User: The target is a BLUF domain-containing protein from Stenotrophomonas.

Target sequence: MPLRAVAYVSEATRNLPAERLQQLVADAMLFNASVDVTGVLLFDGTRFLQYIEGPEAGVSAAYTRILAAGSHSGLVELNRGRVGRRQFPHWRMHSVRVDELALGKIAISDWTGFVRSASALASGTSALDRLQSAAQSPPGPGEGRLLEQDEPVAR

Starting minibinder: HEERELRRQQRRLRRVARRILRRLRDRQQRRFFRFLVRVALNDHTAEQLRELAEALERVVDDESLDSDELYRAVMAVLKRFIDAAN

The predicted pose of the binder on its target:
């Protein structure tokens, strides 16, 4: 079954309360599960950057929901297209707080083809490489804990 | 040396960014572009900033581009900048 992905950046509604943000992520996790979508959401206090992946119908439904959401505006699509395999298969929506600089670097990275460097030969320049780094480990220092209830894979 | 050159290139980038912002008509495009310029100003070497500024100057010097064409060209430059810098 072919997999699709879409990535975007947007501006959060001014003064978005933390409780509202937690509810948004929880609702997204439930919806994504229903349509077999996985992904990552970054938040820097002002902007969202999100990557979602899954079957075409699921990604289309999820993205339609995202485009209609009142929690943000000014959406800029970074890319959409086919992916060879899931990049974040373990999370219906992994949510991470990052600083503005980290989000911006990911936003202006190369999203072409939704590819990652296959080896150390590449310097890790693709957007997905940077996104994986931002999302991958439990935020060791605790700075990536946008939503404490966001569960890693296995107990 | 390096610090003085960095400040010079940052000022250059800010000047070309203002020229671009005056020609972009879409509010969201202006805000996103402004955000990306801020990111570039805070985390790149003087040489990287010089190359970016020169490429953006060539784009904005083309007065035949309309707002959408300008935006697309500017985004292509920013993407190449990241590819080249890393």
């Amino acid at each position: 079954m072919p997999l699709r992905a879409v990535a975007y950046v947007s501006e959060a509604t001014r003064n978005l309360p933390a409780e509202r943000l937690q509810q948004l992520v929880a609702d997204a996790m439930l919806f994504n599960a229903s349509v077999d979508v996985t992904g990552v959401l970054l938040f820097d206090g002002t902007r969202f950057l999100q990557y979602i992946e899954g079957p075409e119908a699921g990604v289309s439904a999820a993205y339609t929901r995202i485009l209609a959401a009142g929690s943000h505006s000014g959406l800029v699509e970074l890319n959409r297209g086919r992916v060879g395999r899931r990049q974040f298969p373990h999370w219906r929506m992994h949510s991470v707080r990052v600083d503005e600089l980290a989000l911006g670097k990911i936003a202006i990275s190369d999203w072409t083809g939704f590819v990652r460097s296959a080896s150390a030969l590449a310097s890790g320049t693709s957007a997905l490489d940077r996104l994986q780094s931002a999302a991958q480990s439990p935020p060791g220092p605790g700075e990536g804990r946008l939503l404490e209830q966001d569960e890693p894979v296995a107990r | 040396h390096e610090e003085r050159e960095l400040r010079r290139q940052q000022r250059r980038l800010r000047r070309v960014a203002r020229r671009i912002l005056r020609r972009l008509r879409d509010r969201q495009q202006r805000r996103f572009f402004r955000f990306l310029v801020r990111v570039a100003l805070n985390d790149h070497t003087a040489e990287q900033l010089r190359e970016l500024a020169e490429a953006l100057e060539r784009v904005v010097d083309d007065e035949s581009l309309d707002s959408d064409e300008l935006y697309r060209a500017v985004m292509a430059v920013l993407k190449r900048f990241i590819d080249a810098a890393n």

All structures here are computed models, and the binding outcomes are predictions rather than measurements.

How does the binder variant F35I+R38E+V39R fare?

Model: Binder Phe35 rests on target Arg47, Glu100, Leu103 and Gly104; Arg38 pairs with target Glu100; Val39 touches target Leu101, Gly104 and Lys105. The variant greatly underperforms the start in silico and has no reliable placement. Arginine near target Lys105 may be unfavorable, though no edit is isolated.

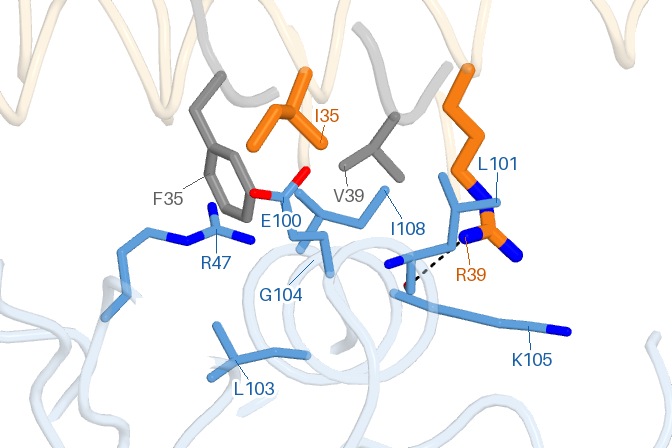
F35I+V39R near target Arg47, Glu100 and Lys105, with old side chains gray, new ones orange and target residues blue. Throughout, dashed lines are the polar contacts of just the one model drawn; the text goes by what most predictions agree on, which may be fewer bonds.

User: What about V39L+I82V?

Model: Binder Val39 lies against target Leu101, Gly104 and Lys105, and Ile82 against target Ile108 and Ser109. Predicted stability is essentially unchanged, so the start stays. Leu39 meets target Glu100 and Val82 meets target Lys105 and Ile108, suggesting comparable packing.

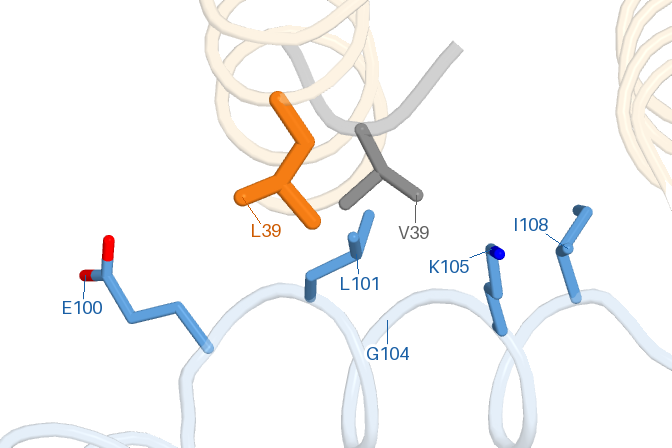
V39L beside target Glu100, Leu101 and Lys105.

User: And R31F+F32I?

Model: Binder Arg31 forms a salt bridge with target Glu11, while Phe32 covers target Val9, Val76 and Ala107. The pair is predicted to destabilize the complex severely. No dependable pose emerges, perhaps because both bridge and aromatic packing are removed.

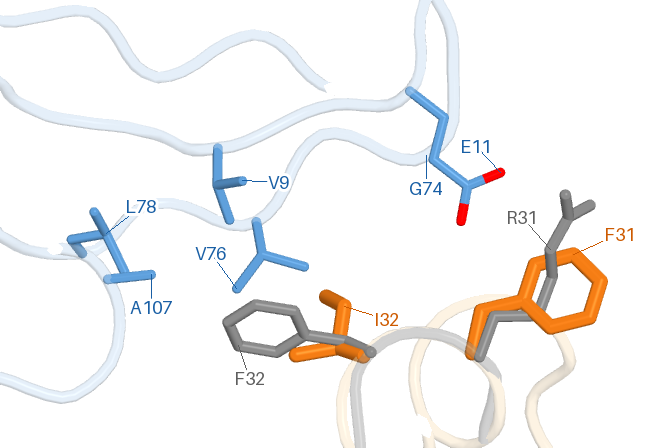
R31F+F32I overlaid on the earlier pose, near target Val9, Glu11 and Val76.

User: What does Q28L+F35Y do?

Model: Binder Gln28 touches target Gly74, and Phe35 sits by target Arg47 and Leu103. This variant underperforms in silico. Its placement is uncertain, so contacts cannot explain why.

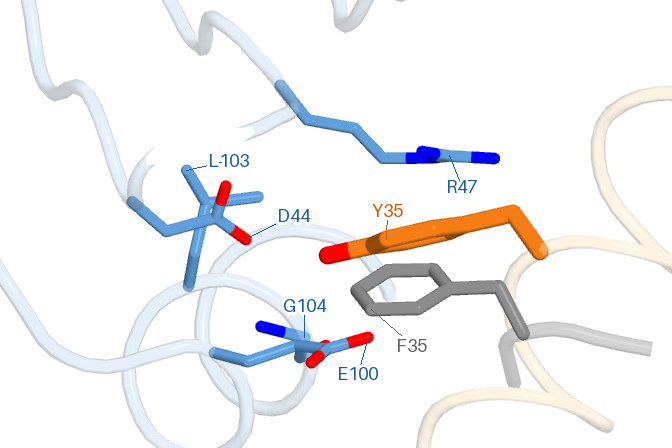
F35Y near target Arg47, Glu100 and Leu103.

User: How about R31A+F32N+V39E?

Model: The old residues contact target Glu11, Val76 and Leu101, respectively. Strong destabilization is predicted, with no trustworthy pose. Polar replacements probably suit the hydrophobic surfaces poorly.

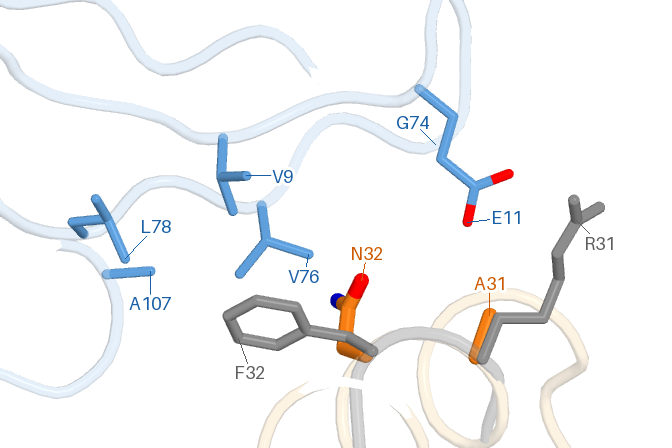
R31A+F32N overlaid on the earlier pose, near target Glu11 and Val76.

User: And L36F+K79E?

Model: Binder Leu36 leans on target Ile108; Lys79 pairs with target Asp110 and hydrogen-bonds to target Thr112. The variant underperforms badly in silico. Its pose is unresolved, but crowding at Ile108 or repulsion from Asp110 could contribute.

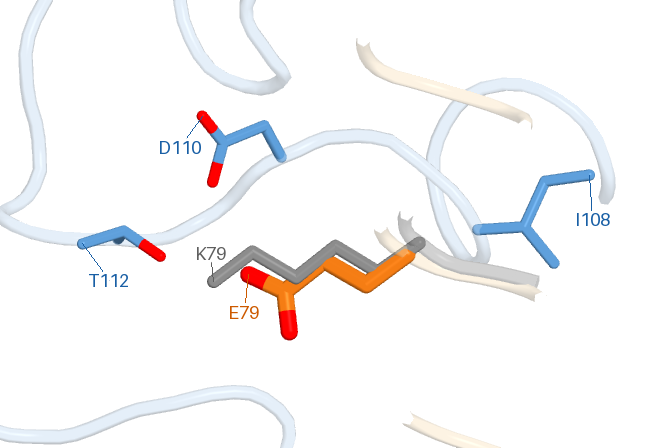
K79E overlaid on the earlier pose, near target Asp110 and Thr112.

User: What happens with R38E+L52A?

Model: Binder Arg38 pairs with target Glu100 but lies near the target's positive Arg47; binder Leu52 has no lasting target contact. The variant greatly outperforms the start in silico, becoming the best design so far. Glu38 only grazes those residues, and Ala52 stays off the interface. The binder shifts, losing its bridge to target Glu11 and bringing its Arg31, Phe32 and Phe35 onto target Val76, Leu78 and Ala107, respectively. Relieved repulsion may allow this fit, although neither edit is tested alone.

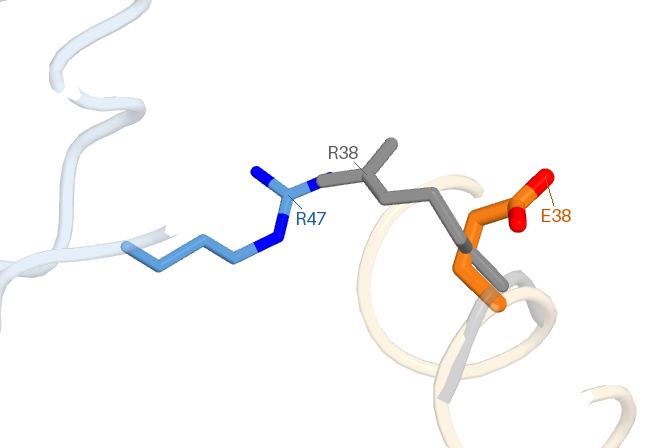
R38E near target Arg47, with the old binder overlaid on the new pose.

User: Building on that, what about F32Q+D83Q?

Model: Binder Phe32 covers target Val9, Val76, Leu78 and Ala107, and Asp83 pairs with target Arg130. These edits are predicted to destabilize the complex greatly. No reliable pose remains, plausibly because glutamine replaces neither a nonpolar ring nor a charge.

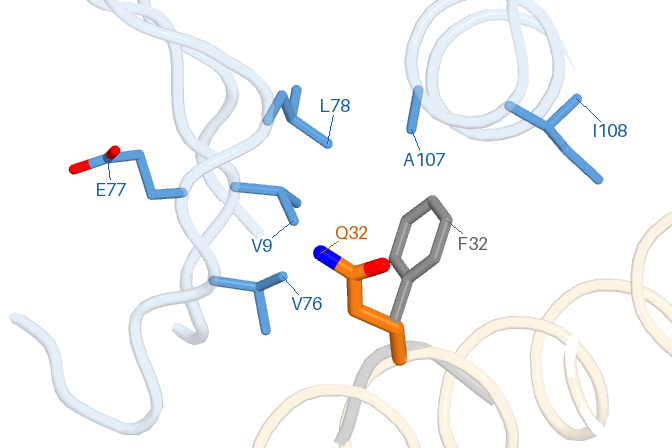
F32Q overlaid on the earlier pose, near target Val9, Val76 and Leu78.

User: And L36F+N86R?

Model: Binder Leu36 contacts target Ile108, while Asn86 brushes target Leu101 and Lys105. In silico, the variant underperforms by a wide margin, without a settled pose. Both variants containing L36F fare poorly, hinting that the ring is too bulky.

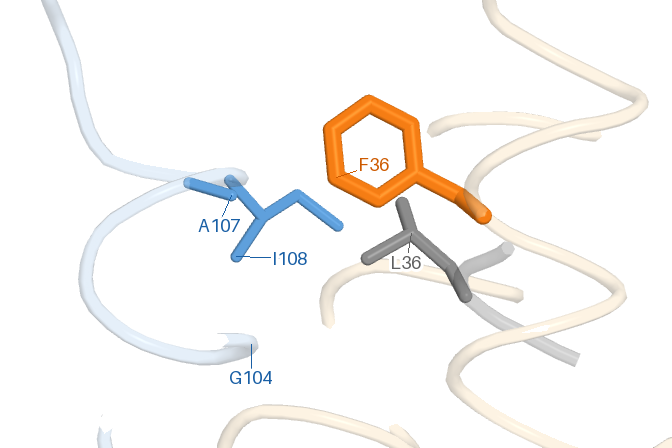
L36F beside target Gly104, Ala107 and Ile108.

User: How does M75L+I82W fare?

Model: Binder Met75 grazes target Ile108, and Ile82 rests on target Lys105 and Ile108. Marked destabilization is predicted. The replacements keep those contacts, but binder Phe35 loses target Ala107 and binder Asn42 loses target Glu100. Tryptophan may wedge the surfaces apart.

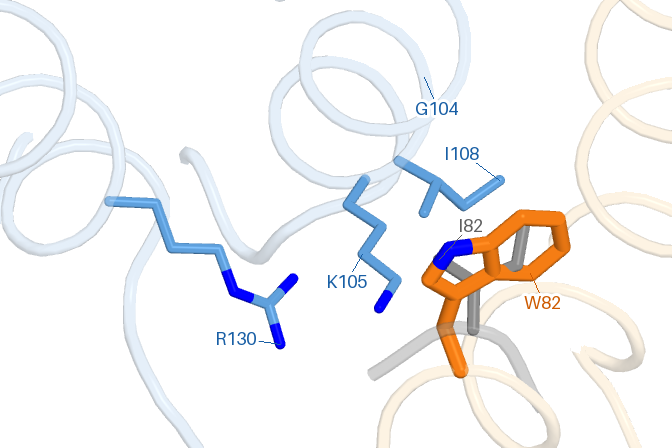
I82W near target Lys105 and Ile108, with the old binder overlaid on the new pose.

User: What about F35I+L36D+K79S?

Model: Binder Phe35 touches target Val9, Arg47, Leu103 and Ala107; Leu36 and Lys79 touch target Ile108. The variant heavily underperforms in silico. Asp36 pairs with target Arg47 in a shifted pose, and binder Phe32 leaves target Leu78 and Ala107. New polar contacts apparently cannot repay the lost packing.

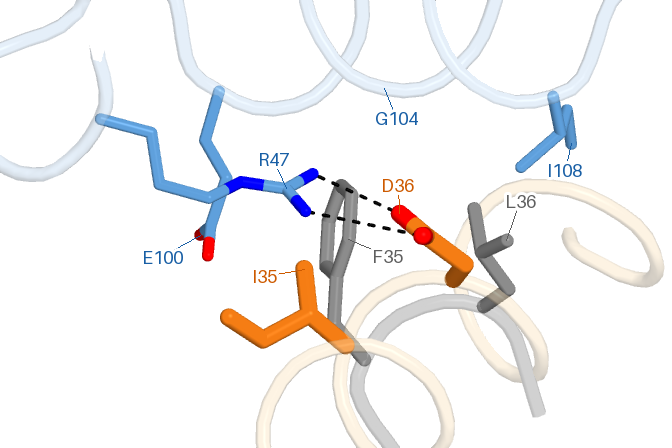
F35I+L36D near target Arg47 and Ile108, with the old binder overlaid on the new pose.

User: And D43N+I82L?

Model: Binder Asp43 touches target Leu101 near the target's negative Glu100; Ile82 contacts target Lys105 and Ile108. The pair is predicted to stabilize the complex and is carried forward. Asn43 hydrogen-bonds to Glu100, Leu82 retains Ile108, and binder Val39 gains target Gly104. Trading repulsion for a hydrogen bond is a plausible reason, though the edits are not separated.

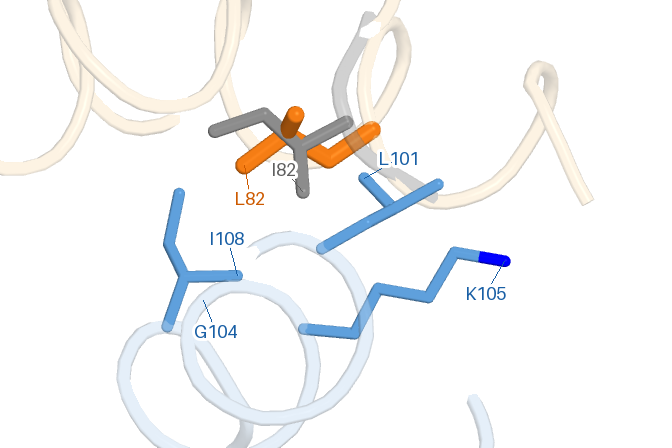
I82L beside target Lys105 and Ile108.

User: What does F32W+N86Q do?

Model: Binder Phe32 occupies the patch around target Val76, and Asn86 skims target Lys105. The variant greatly underperforms the best design so far in silico. Trp32 loses Val76, and binder Phe35 loses target Val9 and Ala107, suggesting that the larger ring disturbs neighboring packing.

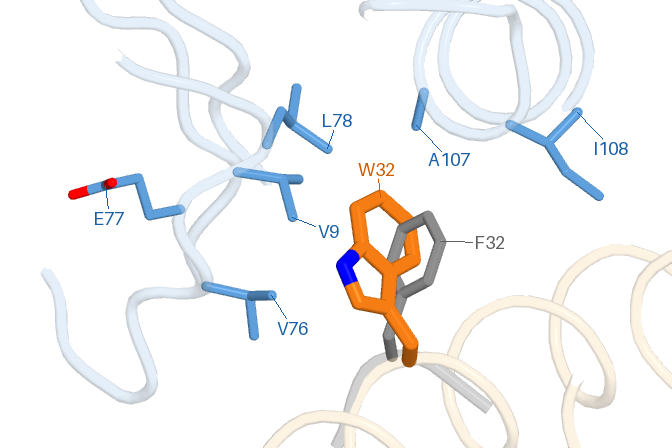
F32W among target Val9, Val76, Leu78 and Ala107.

User: How about R31L+F32V+N42Q?

Model: Binder Arg31 touches target Gly74 and Val76, binder Phe32 fills its patch, and Asn42 hydrogen-bonds to target Glu100. Substantial destabilization is predicted. Leu31 keeps its packing, but Val32 reaches only Val76 and Gln42 loses the hydrogen bond. Either loss could matter.

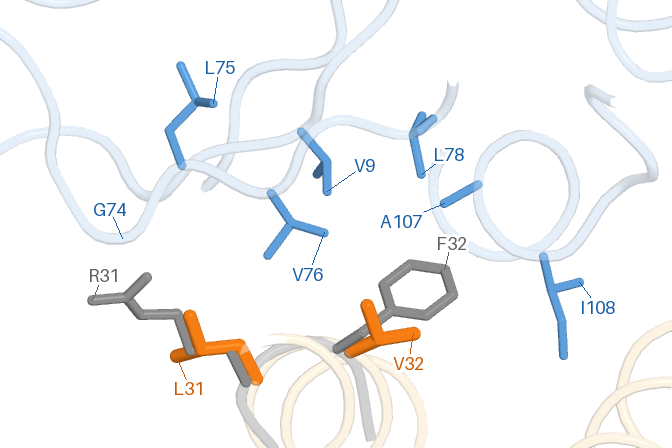
R31L+F32V near target Gly74, Val76 and Leu78.

User: And K79L+L82E?

Model: Both old residues contact target Ile108, with Lys79 also near target Arg130. The variant underperforms sharply in silico and cannot be placed reliably. A charge against nonpolar Ile108 is probably costly.

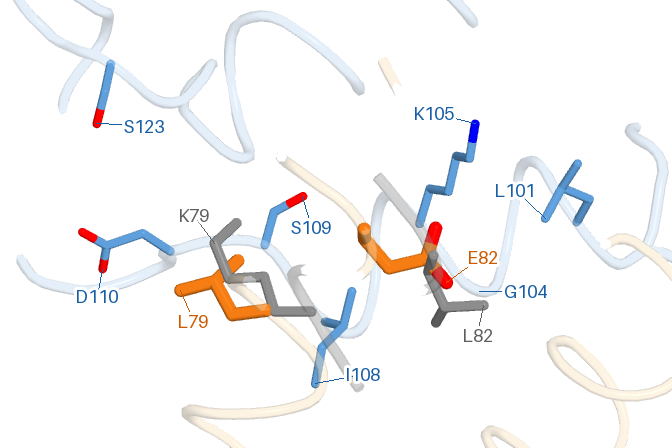
K79L+L82E near target Lys105, Ile108 and Asp110.

User: What happens with F35M+H44F+L82I?

Model: Binder Phe35 contacts target Val9, Arg47, Leu103, Gly104 and Ala107; His44 grazes target Leu101; Leu82 touches target Ile108. This variant outperforms the best design so far in silico and replaces it. Met35 keeps Val9 and Arg47, Phe44 makes no lasting contact, Ile82 regains target Lys105, and binder Ala85 reaches target Leu101. Packing near the binder's end may help, but the contacts do not clearly explain the gain.

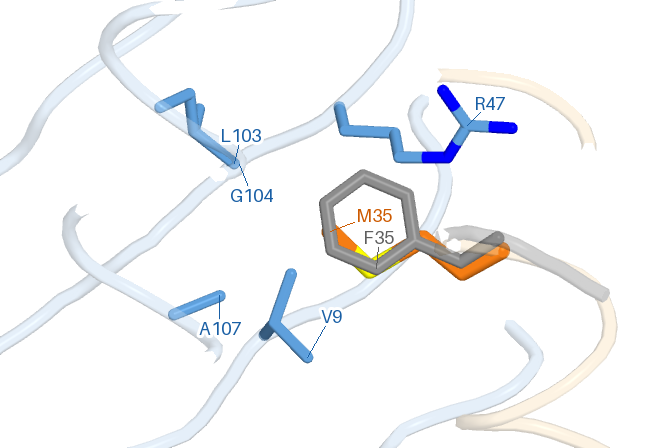
F35M near target Val9, Arg47 and Leu103.

User: What about E38D+V39L+I82Q?

Model: Binder Glu38 skims target Arg47 and Glu100, Val39 touches target Glu100 and Leu101, and Ile82 touches target Lys105 and Ile108. The edits are predicted to destabilize the complex strongly. Asp38 pairs with Arg47 but approaches the target's negative Glu11, Gln82 makes only glancing contact, and binder Asn42 loses Glu100. Those costs probably outweigh the salt bridge.

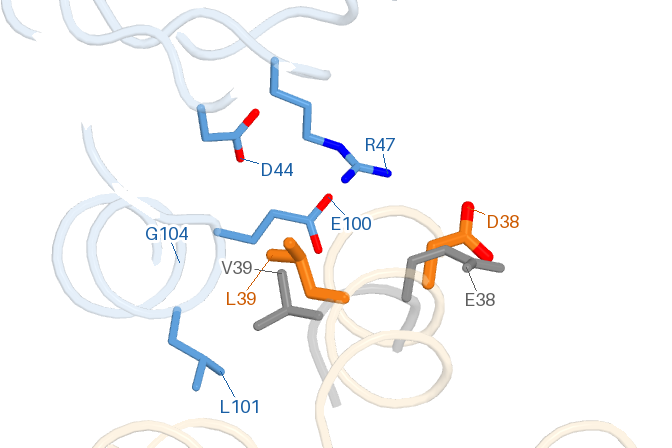
E38D+V39L near target Arg47, Glu100 and Leu101.

User: And F32W+M75G+D83A?

Model: Binder Phe32 covers the patch around target Val76, Met75 brushes target Ile108, and Asp83 pairs with target Arg130. The variant underperforms in silico. Trp32 keeps the patch and adds Ile108, but binder Leu36 loses that residue, Gly75 makes no lasting contact, and the salt bridge disappears. The added packing seemingly does not compensate.

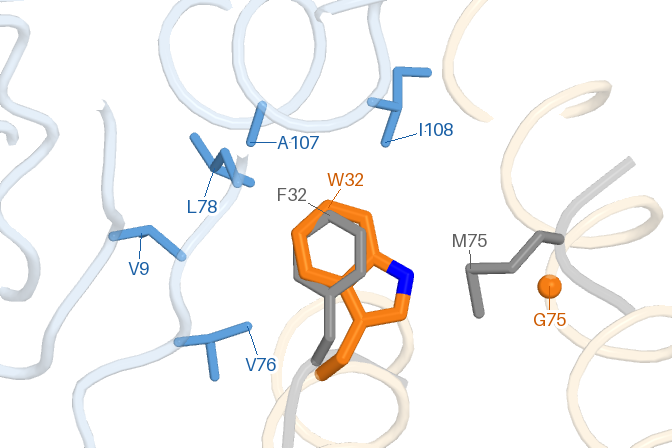
F32W+M75G near target Val76, Leu78 and Ile108.

User: Which design ranks highest overall?

Model: The one carrying F35M+R38E+D43N+H44F+L52A, with position 82 back to isoleucine. It greatly outperforms the start in silico, and its interface is confidently modelled.

Final sequence: HEERELRRQQRRLRRVARRILRRLRDRQQRRFFRMLVEVALNNFTAEQLREAAEALERVVDDESLDSDELYRAVMAVLKRFIDAAN

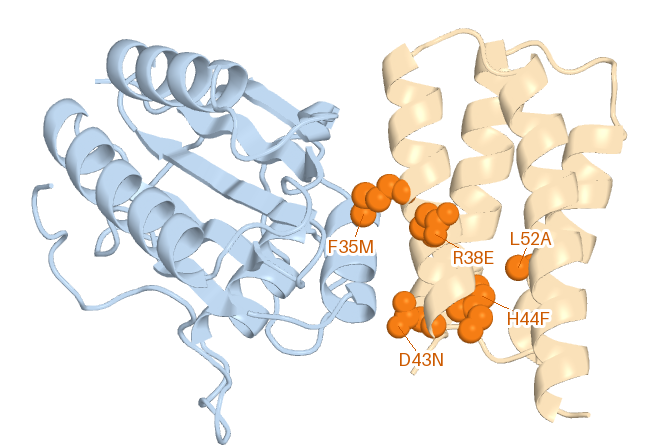
The whole final complex, with the target pale blue, the binder pale orange and side chains differing from the start as orange spheres.

User: What does this target want from a binder?

Model: The predictions favor a hydrophobic center supplied by the binder's second and fourth helices. Binder Phe32 covers target Val9, Val76, Leu78 and Ala107, and every variant replacing it ranks lower. Methionine or phenylalanine at binder position 35 suits target Val9 and Arg47. Medium aliphatic side chains at binder positions 36 and 82 suit target Ile108, as binder Val39 suits target Leu101.

Around that center, they favor binder Asn42 and Asn43 hydrogen-bonding to target Glu100, binder Gln28 and Arg31 bonding to the backbone of target Leu75, and binder Asp83 pairing with target Arg130.

They disfavor like charges near target Arg47 and Glu100, large rings at binder positions 36 and 82, and polar or charged residues at 32, 36, 39 and 82. Because every variant combines edits, these individual preferences remain inferences.